# Recognition of THEM4 by a Small Helical Binder

The site on the acyl-coenzyme A thioesterase THEM4 posed a problem of mixed chemistry. A helical face presented greasy side chains and exposed glycines alongside polar and charged groups, while a neighboring strand offered backbone hydrogen bonds. A binder had to cover the nonpolar surface without depriving the polar groups of partners.

Target sequence: MESSFECRDDYEGYPGQLHGGVIAMLLDGVMTNCLFATGRVAVTAELGIRYLHPVRTNVPALVRARVERARTRLQIVVAELIQDGKVKARASAKFLEASKPRSPQAPKPKAPSVNG

Starting binder sequence: METLEELLEEFVKAFKELKEIVDKSGSPGEEVRIPSSIANGMNKFYIELIKNLDEKEIQEAFDFLIKLAMS

Backbone model:
């Protein structure tokens, strides 16, 4: 999953630099979109972001994500923000899938007043 | 019951909290952990956008959300 983002100077933190919160939002958004495109509905269990280099405003950015690991209920997704061919920030997230088919065999052994 | 307006309000609140966390982080290359409540607060609204909008519309919505939350 990838998309181009216009790093408008309205979104600055420091002059000429995209605000770190905007970077985090973009990376989280593309990771969520990447997971949703696989048909899964999940909640975020963990989100971590590494800021490697300043992201310049008024320079296009490429934001991309991929599923790094997929299990029955756990998805690990990673993302990158890239400008001028250099990775400027990275993110990783763990998503825990909440919408699973309910098991019809989930017996709840309430204190069986089994007679002896 | 969460309406679209309630999800938007939660998104804006979560994003403002996200900015505070990022603003307190100063070390390049170190991982900044974002509380899951903040991430989920944003993602609920974002998922509704993805369901209903095409790629161009999502891009425009993102720009609007950033401007709203940054103001």
């Amino acid at each position: 999953m990838e998309s181009s983002f216009e790093c408008r100077d309205d979104y600055e933190g420091y002059p000429g630099q995209l605000h770190g919160g905007v970077i985090a939002m973009l990376l989280d958004g593309v990771m969520t979109n990447c997971l949703f495109a696989t048909g899964r509905v999940a909640v975020t269990a963990e989100l971590g972001i590494r800021y490697l280099h300043p992201v310049r405003t008024n320079v296009p950015a490429l934001v991309r994500a991929r599923v790094e690991r997929a299990r029955t209920r756990l998805q690990i997704v990673v993302a990158e923000l890239i400008q001028d061919g250099k990775v400027k920030a990275r993110a990783s997230a763990k998503f825990l899938e909440a919408s699973k088919p309910r098991s019809p065999q989930a017996p709840k052994p309430k204190a069986p007043s089994v007679n002896g | 019951m969460e309406t679209l307006e309630e999800l938007l309000e939660e998104f804006v609140k979560a994003f403002k909290e996200l900015k505070e966390i990022v603003d307190k982080s100063g070390s390049p290359g170190e991982e900044v952990r974002i509380p899951s409540s903040i991430a989920n607060g944003m993602n609920k609204f974002y998922i509704e956008l993805i369901k209903n909008l095409d790629e161009k519309e999502i891009q425009e919505a993102f720009d609007f959300l950033i401007k709203l939350a940054m103001s």

The binder, 71 residues long, met this site with three helices and a short strand. All structures and binding effects described here were computed, and none was tested by experiment. Each design made one substitution in the parent sequence, meaning the best binder found up to that point.

## 1. p.Ile34Met

Against the parent sequence, p.Ile34Met likely lost on predicted binding. In the binder's strand, Ile34 paired its backbone with target Leu47 and rested against that residue. Methionine kept both interactions, so they did not explain the decline, although a flexible chain may have cost more to immobilize than a branched one suited to strands. Isoleucine was kept.

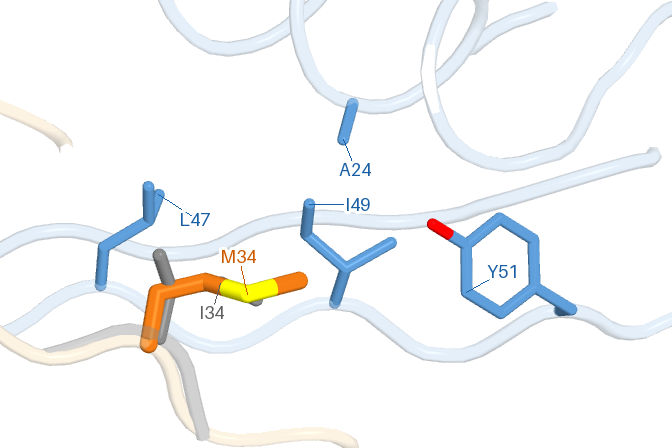
The p.Ile34Met substitution near target Ala24, Leu47, Ile49 and Tyr51, with the old side chain gray, the new one orange and target residues blue. Each close-up shows one of several predicted models, with close polar atoms joined by dashes; a bond that most other predictions lack is treated as absent in the text.

## 2. p.Asp23Ser

The binder's first helix received p.Asp23Ser, and the predicted outcome for binding was essentially no change. Aspartate had formed a hydrogen bond with target His19, whereas the shorter serine found no lasting partner. The bond apparently contributed little, perhaps because water could satisfy both groups equally well. The parent sequence stood.

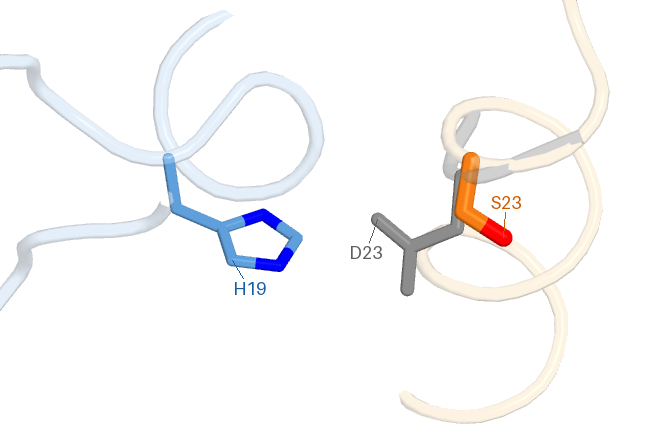
The p.Asp23Ser substitution beside target His19.

## 3. p.Asp63Glu

Benchmarked against the parent sequence, the p.Asp63Glu variant ranked about equally for modeled binding. Asp63, in the binder's third helix, was hydrogen-bonded to target Tyr11. Glutamate carried the same charge farther out and only grazed that ring, suggesting that this bond was dispensable. The substitution was not adopted.

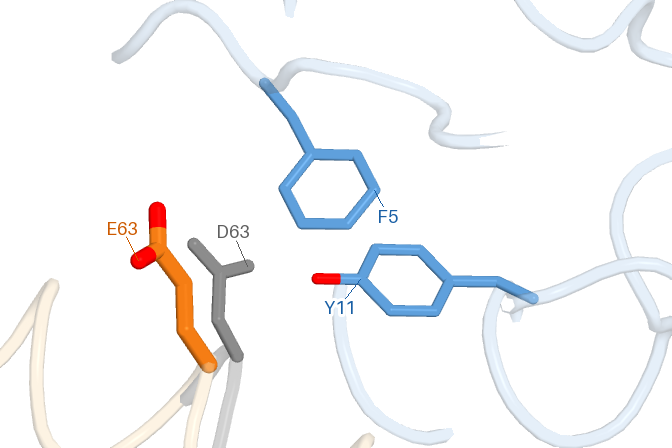
The p.Asp63Glu substitution with target Phe5 and Tyr11.

## 4. p.Ile58Tyr

Swapping in p.Ile58Tyr was predicted to make the binder hold its target more strongly. Isoleucine at this third-helix position had made no sustained contact, but tyrosine reached target Asn33 and formed a hydrogen bond. Elsewhere, binder Gln59 and Asp63 lost their bonds to the target. The long aromatic side chain plausibly compensated by bridging a gap that isoleucine left open. This design became the parent sequence.

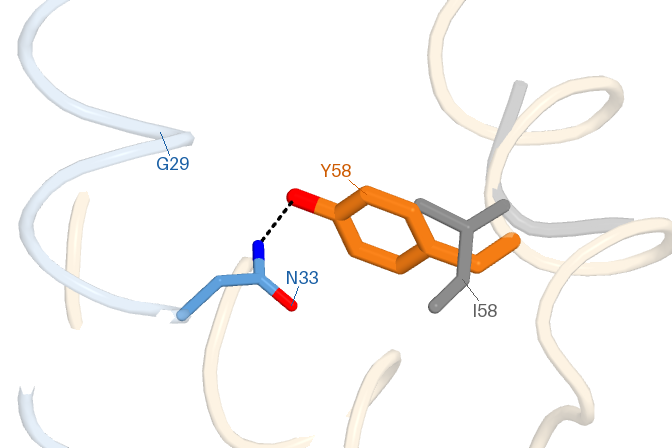
The p.Ile58Tyr substitution with target Gly29 and Asn33.

## 5. p.Asn43Asp

In the models, p.Asn43Asp probably made no difference to binding. From the binder's second helix, Asn43 formed hydrogen bonds with target Asp28, Thr32 and Thr44. Aspartate kept the threonine bonds but placed a negative charge near Asp28. Such tolerance of repulsion suggested that the threonines were the more important partners. Asparagine remained.

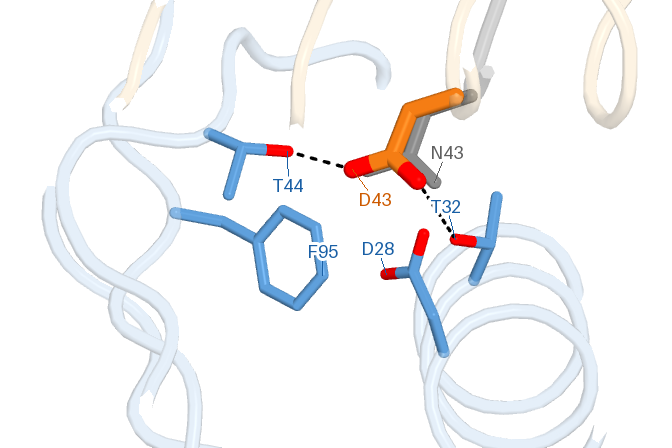
The p.Asn43Asp substitution among target Asp28, Thr32, Thr44 and Phe95.

## 6. p.Ile47Leu

The substitution p.Ile47Leu was expected to leave binding much as it was. Both isomers lay against target Thr32 and Phe36 from the binder's second helix. This patch seemed to accept a nonpolar group of that size wherever its branch fell. The parent sequence was unchanged.

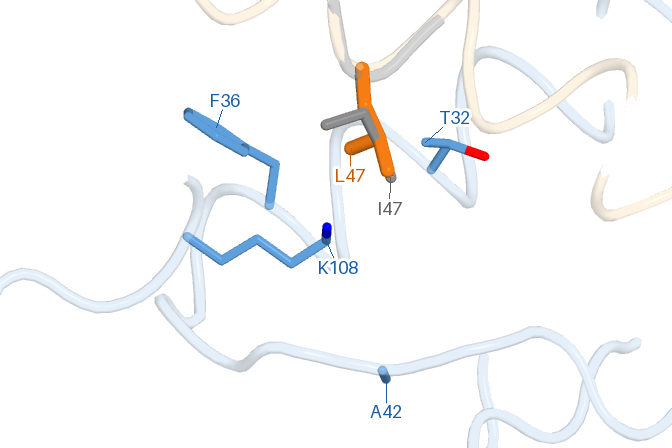
The p.Ile47Leu substitution with target Thr32, Phe36, Ala42 and Lys108.

## 7. p.Phe11Leu

Against the parent sequence, p.Phe11Leu likely tied on predicted binding. Leucine took over the ring's contact with target Met25 from the binder's first helix, so aromaticity appeared unnecessary. Nearby, binder Phe15 and Leu18 gained contacts with target Val22 and Gly21, respectively, while Tyr58 of the binder lost its hydrogen bond. With no net advantage, phenylalanine stayed.

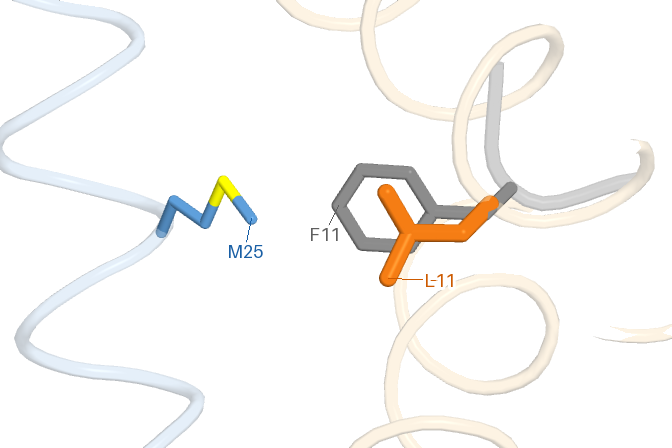
The p.Phe11Leu substitution against target Met25.

## 8. p.Asp63Asn

The change p.Asp63Asn was made to the binder, and the computed outcome for binding was about the same. In the current parent sequence, Asp63 only skimmed target Phe5 and Tyr11. The neutral amide restored a hydrogen bond to Tyr11 without evident benefit, consistent with the indifference to glutamate at this position. Aspartate was retained.

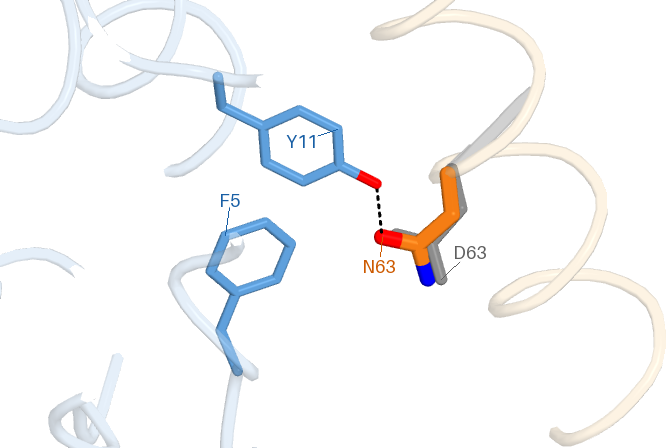
The p.Asp63Asn substitution with target Phe5 and Tyr11.

## 9. p.Leu18Thr

Compared with the parent sequence, the p.Leu18Thr variant ranked lower for predicted binding. Leu18, in the binder's first helix, covered target Ala24, which the shorter and more polar threonine scarcely reached. Because alanine projects so little, its partner presumably had to supply most of the nonpolar bulk. The substitution was discarded.

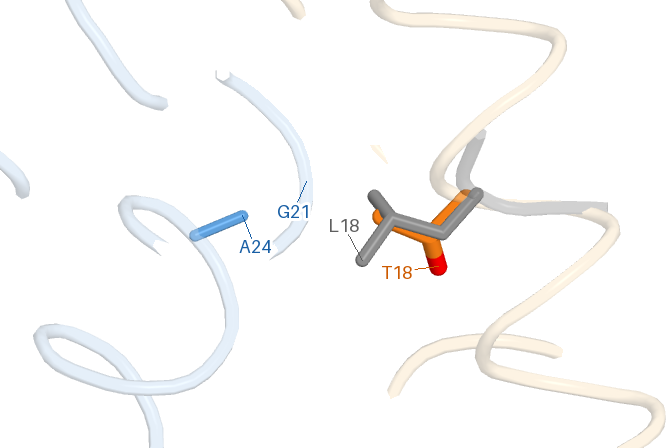
The p.Leu18Thr substitution opposite target Gly21 and Ala24.

## 10. p.Ala39Ser

Introducing p.Ala39Ser left a binder predicted to be weaker. Alanine in the binder's second helix nestled against target Thr44 and Leu47. Serine added hydrogen bonds to target Asp28 and Thr44, but the Leu47 contact disappeared, as did the more distant bond from binder Tyr58. The new bonds may not have repaid the cost of stripping water from a hydroxyl. Alanine was kept.

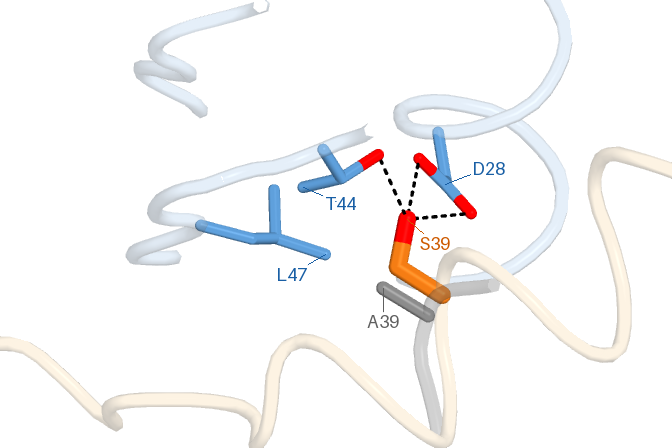
The p.Ala39Ser substitution among target Asp28, Thr44 and Leu47.

## 11. p.Tyr58Asn

The substitution p.Tyr58Asn probably impaired binding, according to the models. Tyrosine's hydrogen bond to target Asn33 gave way to a glancing contact. Binder Tyr46 also lost its backbone bond to target Met25 and its contact with target Asp28. Polarity alone seemed a poor replacement for the ring's reach and bulk, and Tyr58 stayed.

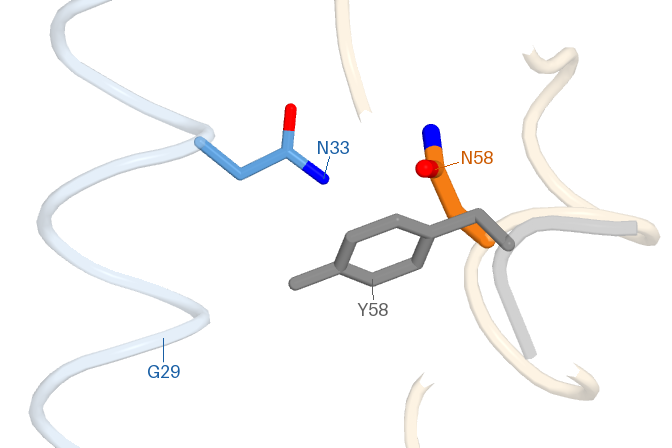
The p.Tyr58Asn substitution with target Gly29 and Asn33.

## 12. p.Ser36Phe

The substitution p.Ser36Phe was expected to weaken binding. Serine near the start of the binder's second helix touched target Ala45, and phenylalanine spread over Val43 and Thr44 as well. However, binder Ile47 lost contact with the target's Phe36. The bulky ring may have shifted the helix, disturbing a better fit farther along. Serine was retained.

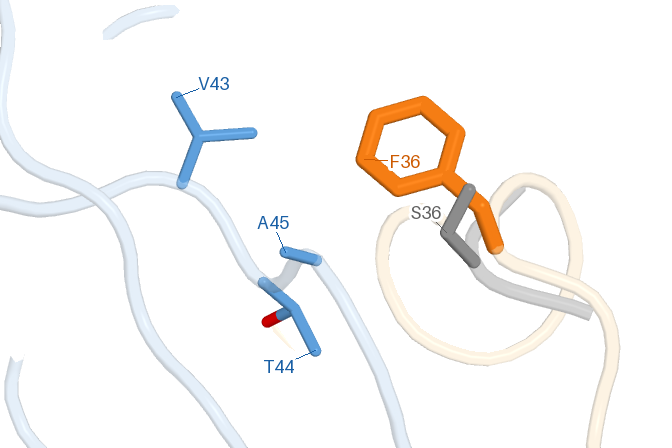
The p.Ser36Phe substitution beside target Val43, Thr44 and Ala45.

## 13. p.Ile50Leu

Against the parent sequence, p.Ile50Leu likely won on predicted binding. Isoleucine in the binder's second helix touched target Thr32, Asn33 and Phe36, and leucine kept the latter pair. Binder Phe62 and Met70 gained contacts with target Gly29 and Tyr11, respectively, although binder Tyr46 and Tyr58 lost hydrogen bonds. Leucine, which suits helices better, may have let the nonpolar surfaces settle together. This design became the parent sequence, carrying Tyr58 with it.

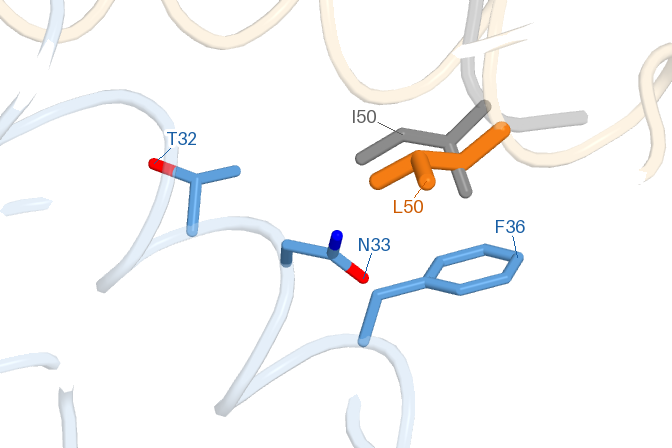
The p.Ile50Leu substitution with target Thr32, Asn33 and Phe36.

## 14. p.Leu50Arg

The binder next received p.Leu50Arg, and the predicted outcome for binding was a steep decline. Arginine still lay against target Asn33 and Phe36, but binder Phe62 lost contact with target Gly29. The likely penalty came from confining a large charged group, with no salt bridge, in a place suited to compact hydrocarbon. Leucine remained.

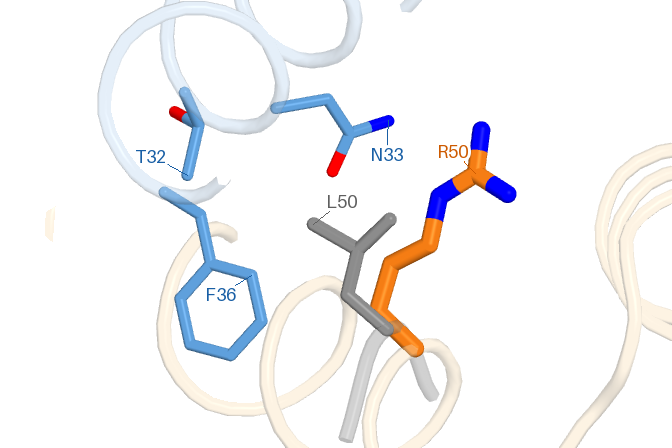
The p.Leu50Arg substitution with target Thr32, Asn33 and Phe36.

## 15. p.Ile34Val

Benchmarked against the parent sequence, the p.Ile34Val variant ranked about equally for computed binding. Valine preserved the binder strand's backbone pairing and its contact with target Leu47. Set beside the methionine result, this suggested that branching close to the backbone, a feature that favors strands, mattered more than length. Isoleucine stayed.

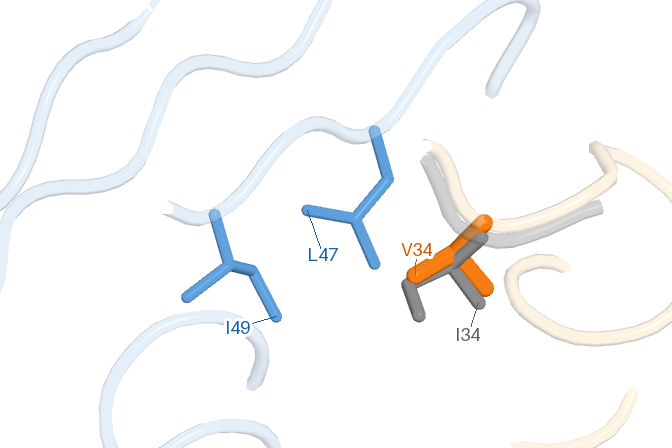
The p.Ile34Val substitution near target Leu47 and Ile49.

## 16. p.Glu30Lys

Swapping in p.Glu30Lys left the binder about equally good in the prediction. In the loop preceding the binder's strand, either residue merely brushed target Ile49 and Arg50, which probably explained why reversing the charge mattered so little. A salt bridge appeared between binder Arg33 and target Glu46, without net gain. The substitution was not carried forward.

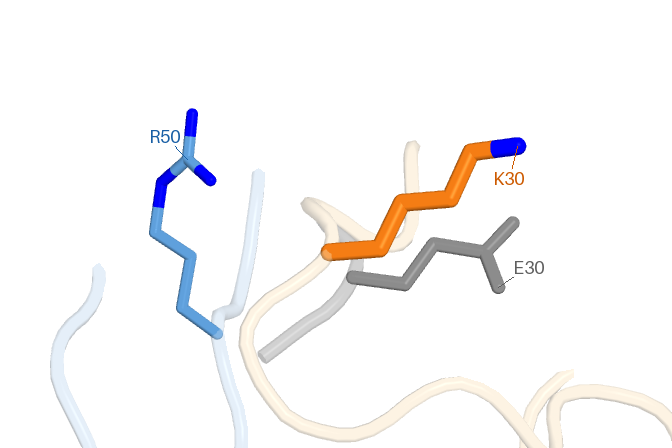
The p.Glu30Lys substitution near target Arg50.

## 17. p.Tyr58Ala

In the models, p.Tyr58Ala probably impaired binding severely. By now Tyr58 only lightly met target Gly29 and Asn33, and alanine made no lasting contact. Binder Tyr46 and Leu65 also lost contact with target Asp28 and Met25, respectively. Together with the isoleucine and asparagine results, this implied that the ring filled space and braced its neighbors, even without its hydrogen bond. Tyrosine was kept.

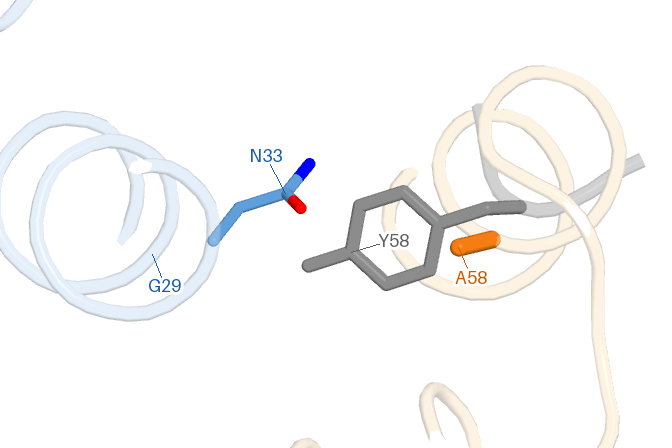
The p.Tyr58Ala substitution with target Gly29 and Asn33.

## 18. p.Phe11Met

The substitution p.Phe11Met was expected to weaken binding. Methionine in the binder's first helix touched target Met25 just as phenylalanine had, so the contacts offered no explanation. Since leucine had been tolerated in an earlier parent sequence, methionine's greater flexibility was a possible cause. Phenylalanine remained.

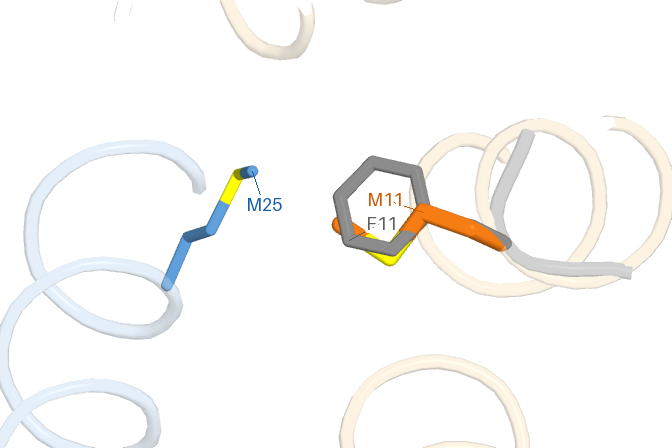
The p.Phe11Met substitution against target Met25.

## 19. p.Glu30Val

Against the parent sequence, p.Glu30Val likely tied on predicted binding. Like glutamate and lysine, valine in this binder loop stayed at the fringe of target Ile49 and Arg50. The position appeared too peripheral for charge or hydrophobicity to count, and glutamate was retained.

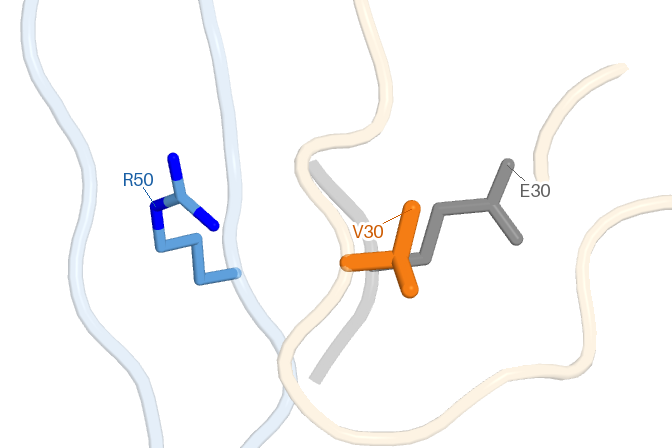
The p.Glu30Val substitution near target Arg50.

## What the target asked of a binder

The best binder was design 13, which combined p.Ile58Tyr and p.Ile50Leu. Its predicted binding far exceeded that of the starting sequence, and its interface was modeled with confidence.

Final binder sequence: METLEELLEEFVKAFKELKEIVDKSGSPGEEVRIPSSIANGMNKFYIELLKNLDEKEYQEAFDFLIKLAMS

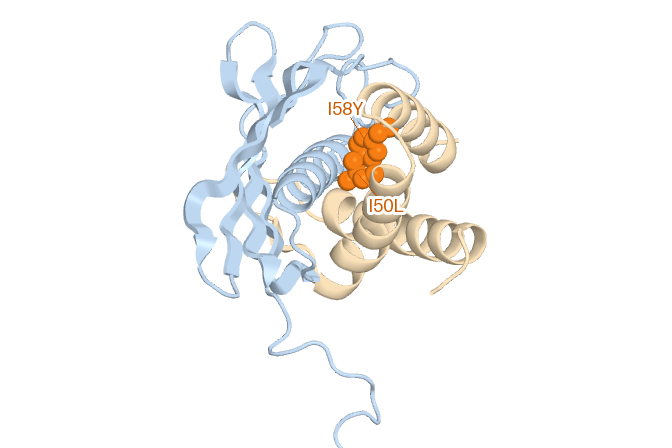
The final complex, with the target pale blue, the binder pale orange and side chains differing from the start shown as orange spheres.

The predictions favored nonpolar coverage of the target's helical face. Binder Phe11, Phe15, Phe62, Leu65 and Ile66 surrounded target Met25, with leucine also acceptable at position 11, and binder Leu18 covered target Ala24. Target Phe36 was well served by leucine at binder position 50 and either isoleucine or leucine at 47. At binder position 58, the bulky tyrosine outperformed every smaller residue tried.

Along the target strand, binder Gly29, Val32 and Ile34 paired with the backbones of Tyr51, Ile49 and Leu47, and position 34 favored isoleucine or valine. Binder Asn40 and Asn43 supplied hydrogen bonds around target Thr44, while the small Ala39 and Ser36 were preferred to the replacements tested. Binder positions 23, 30 and 63 showed little preference.

Above all, the predictions argued against arginine at binder position 50 and against shrinking Tyr58. They also disfavored methionine at 11 or 34, threonine at 18, serine at 39 and phenylalanine at 36. Overall, they favored well-fitted bulk more consistently than additional side-chain hydrogen bonds.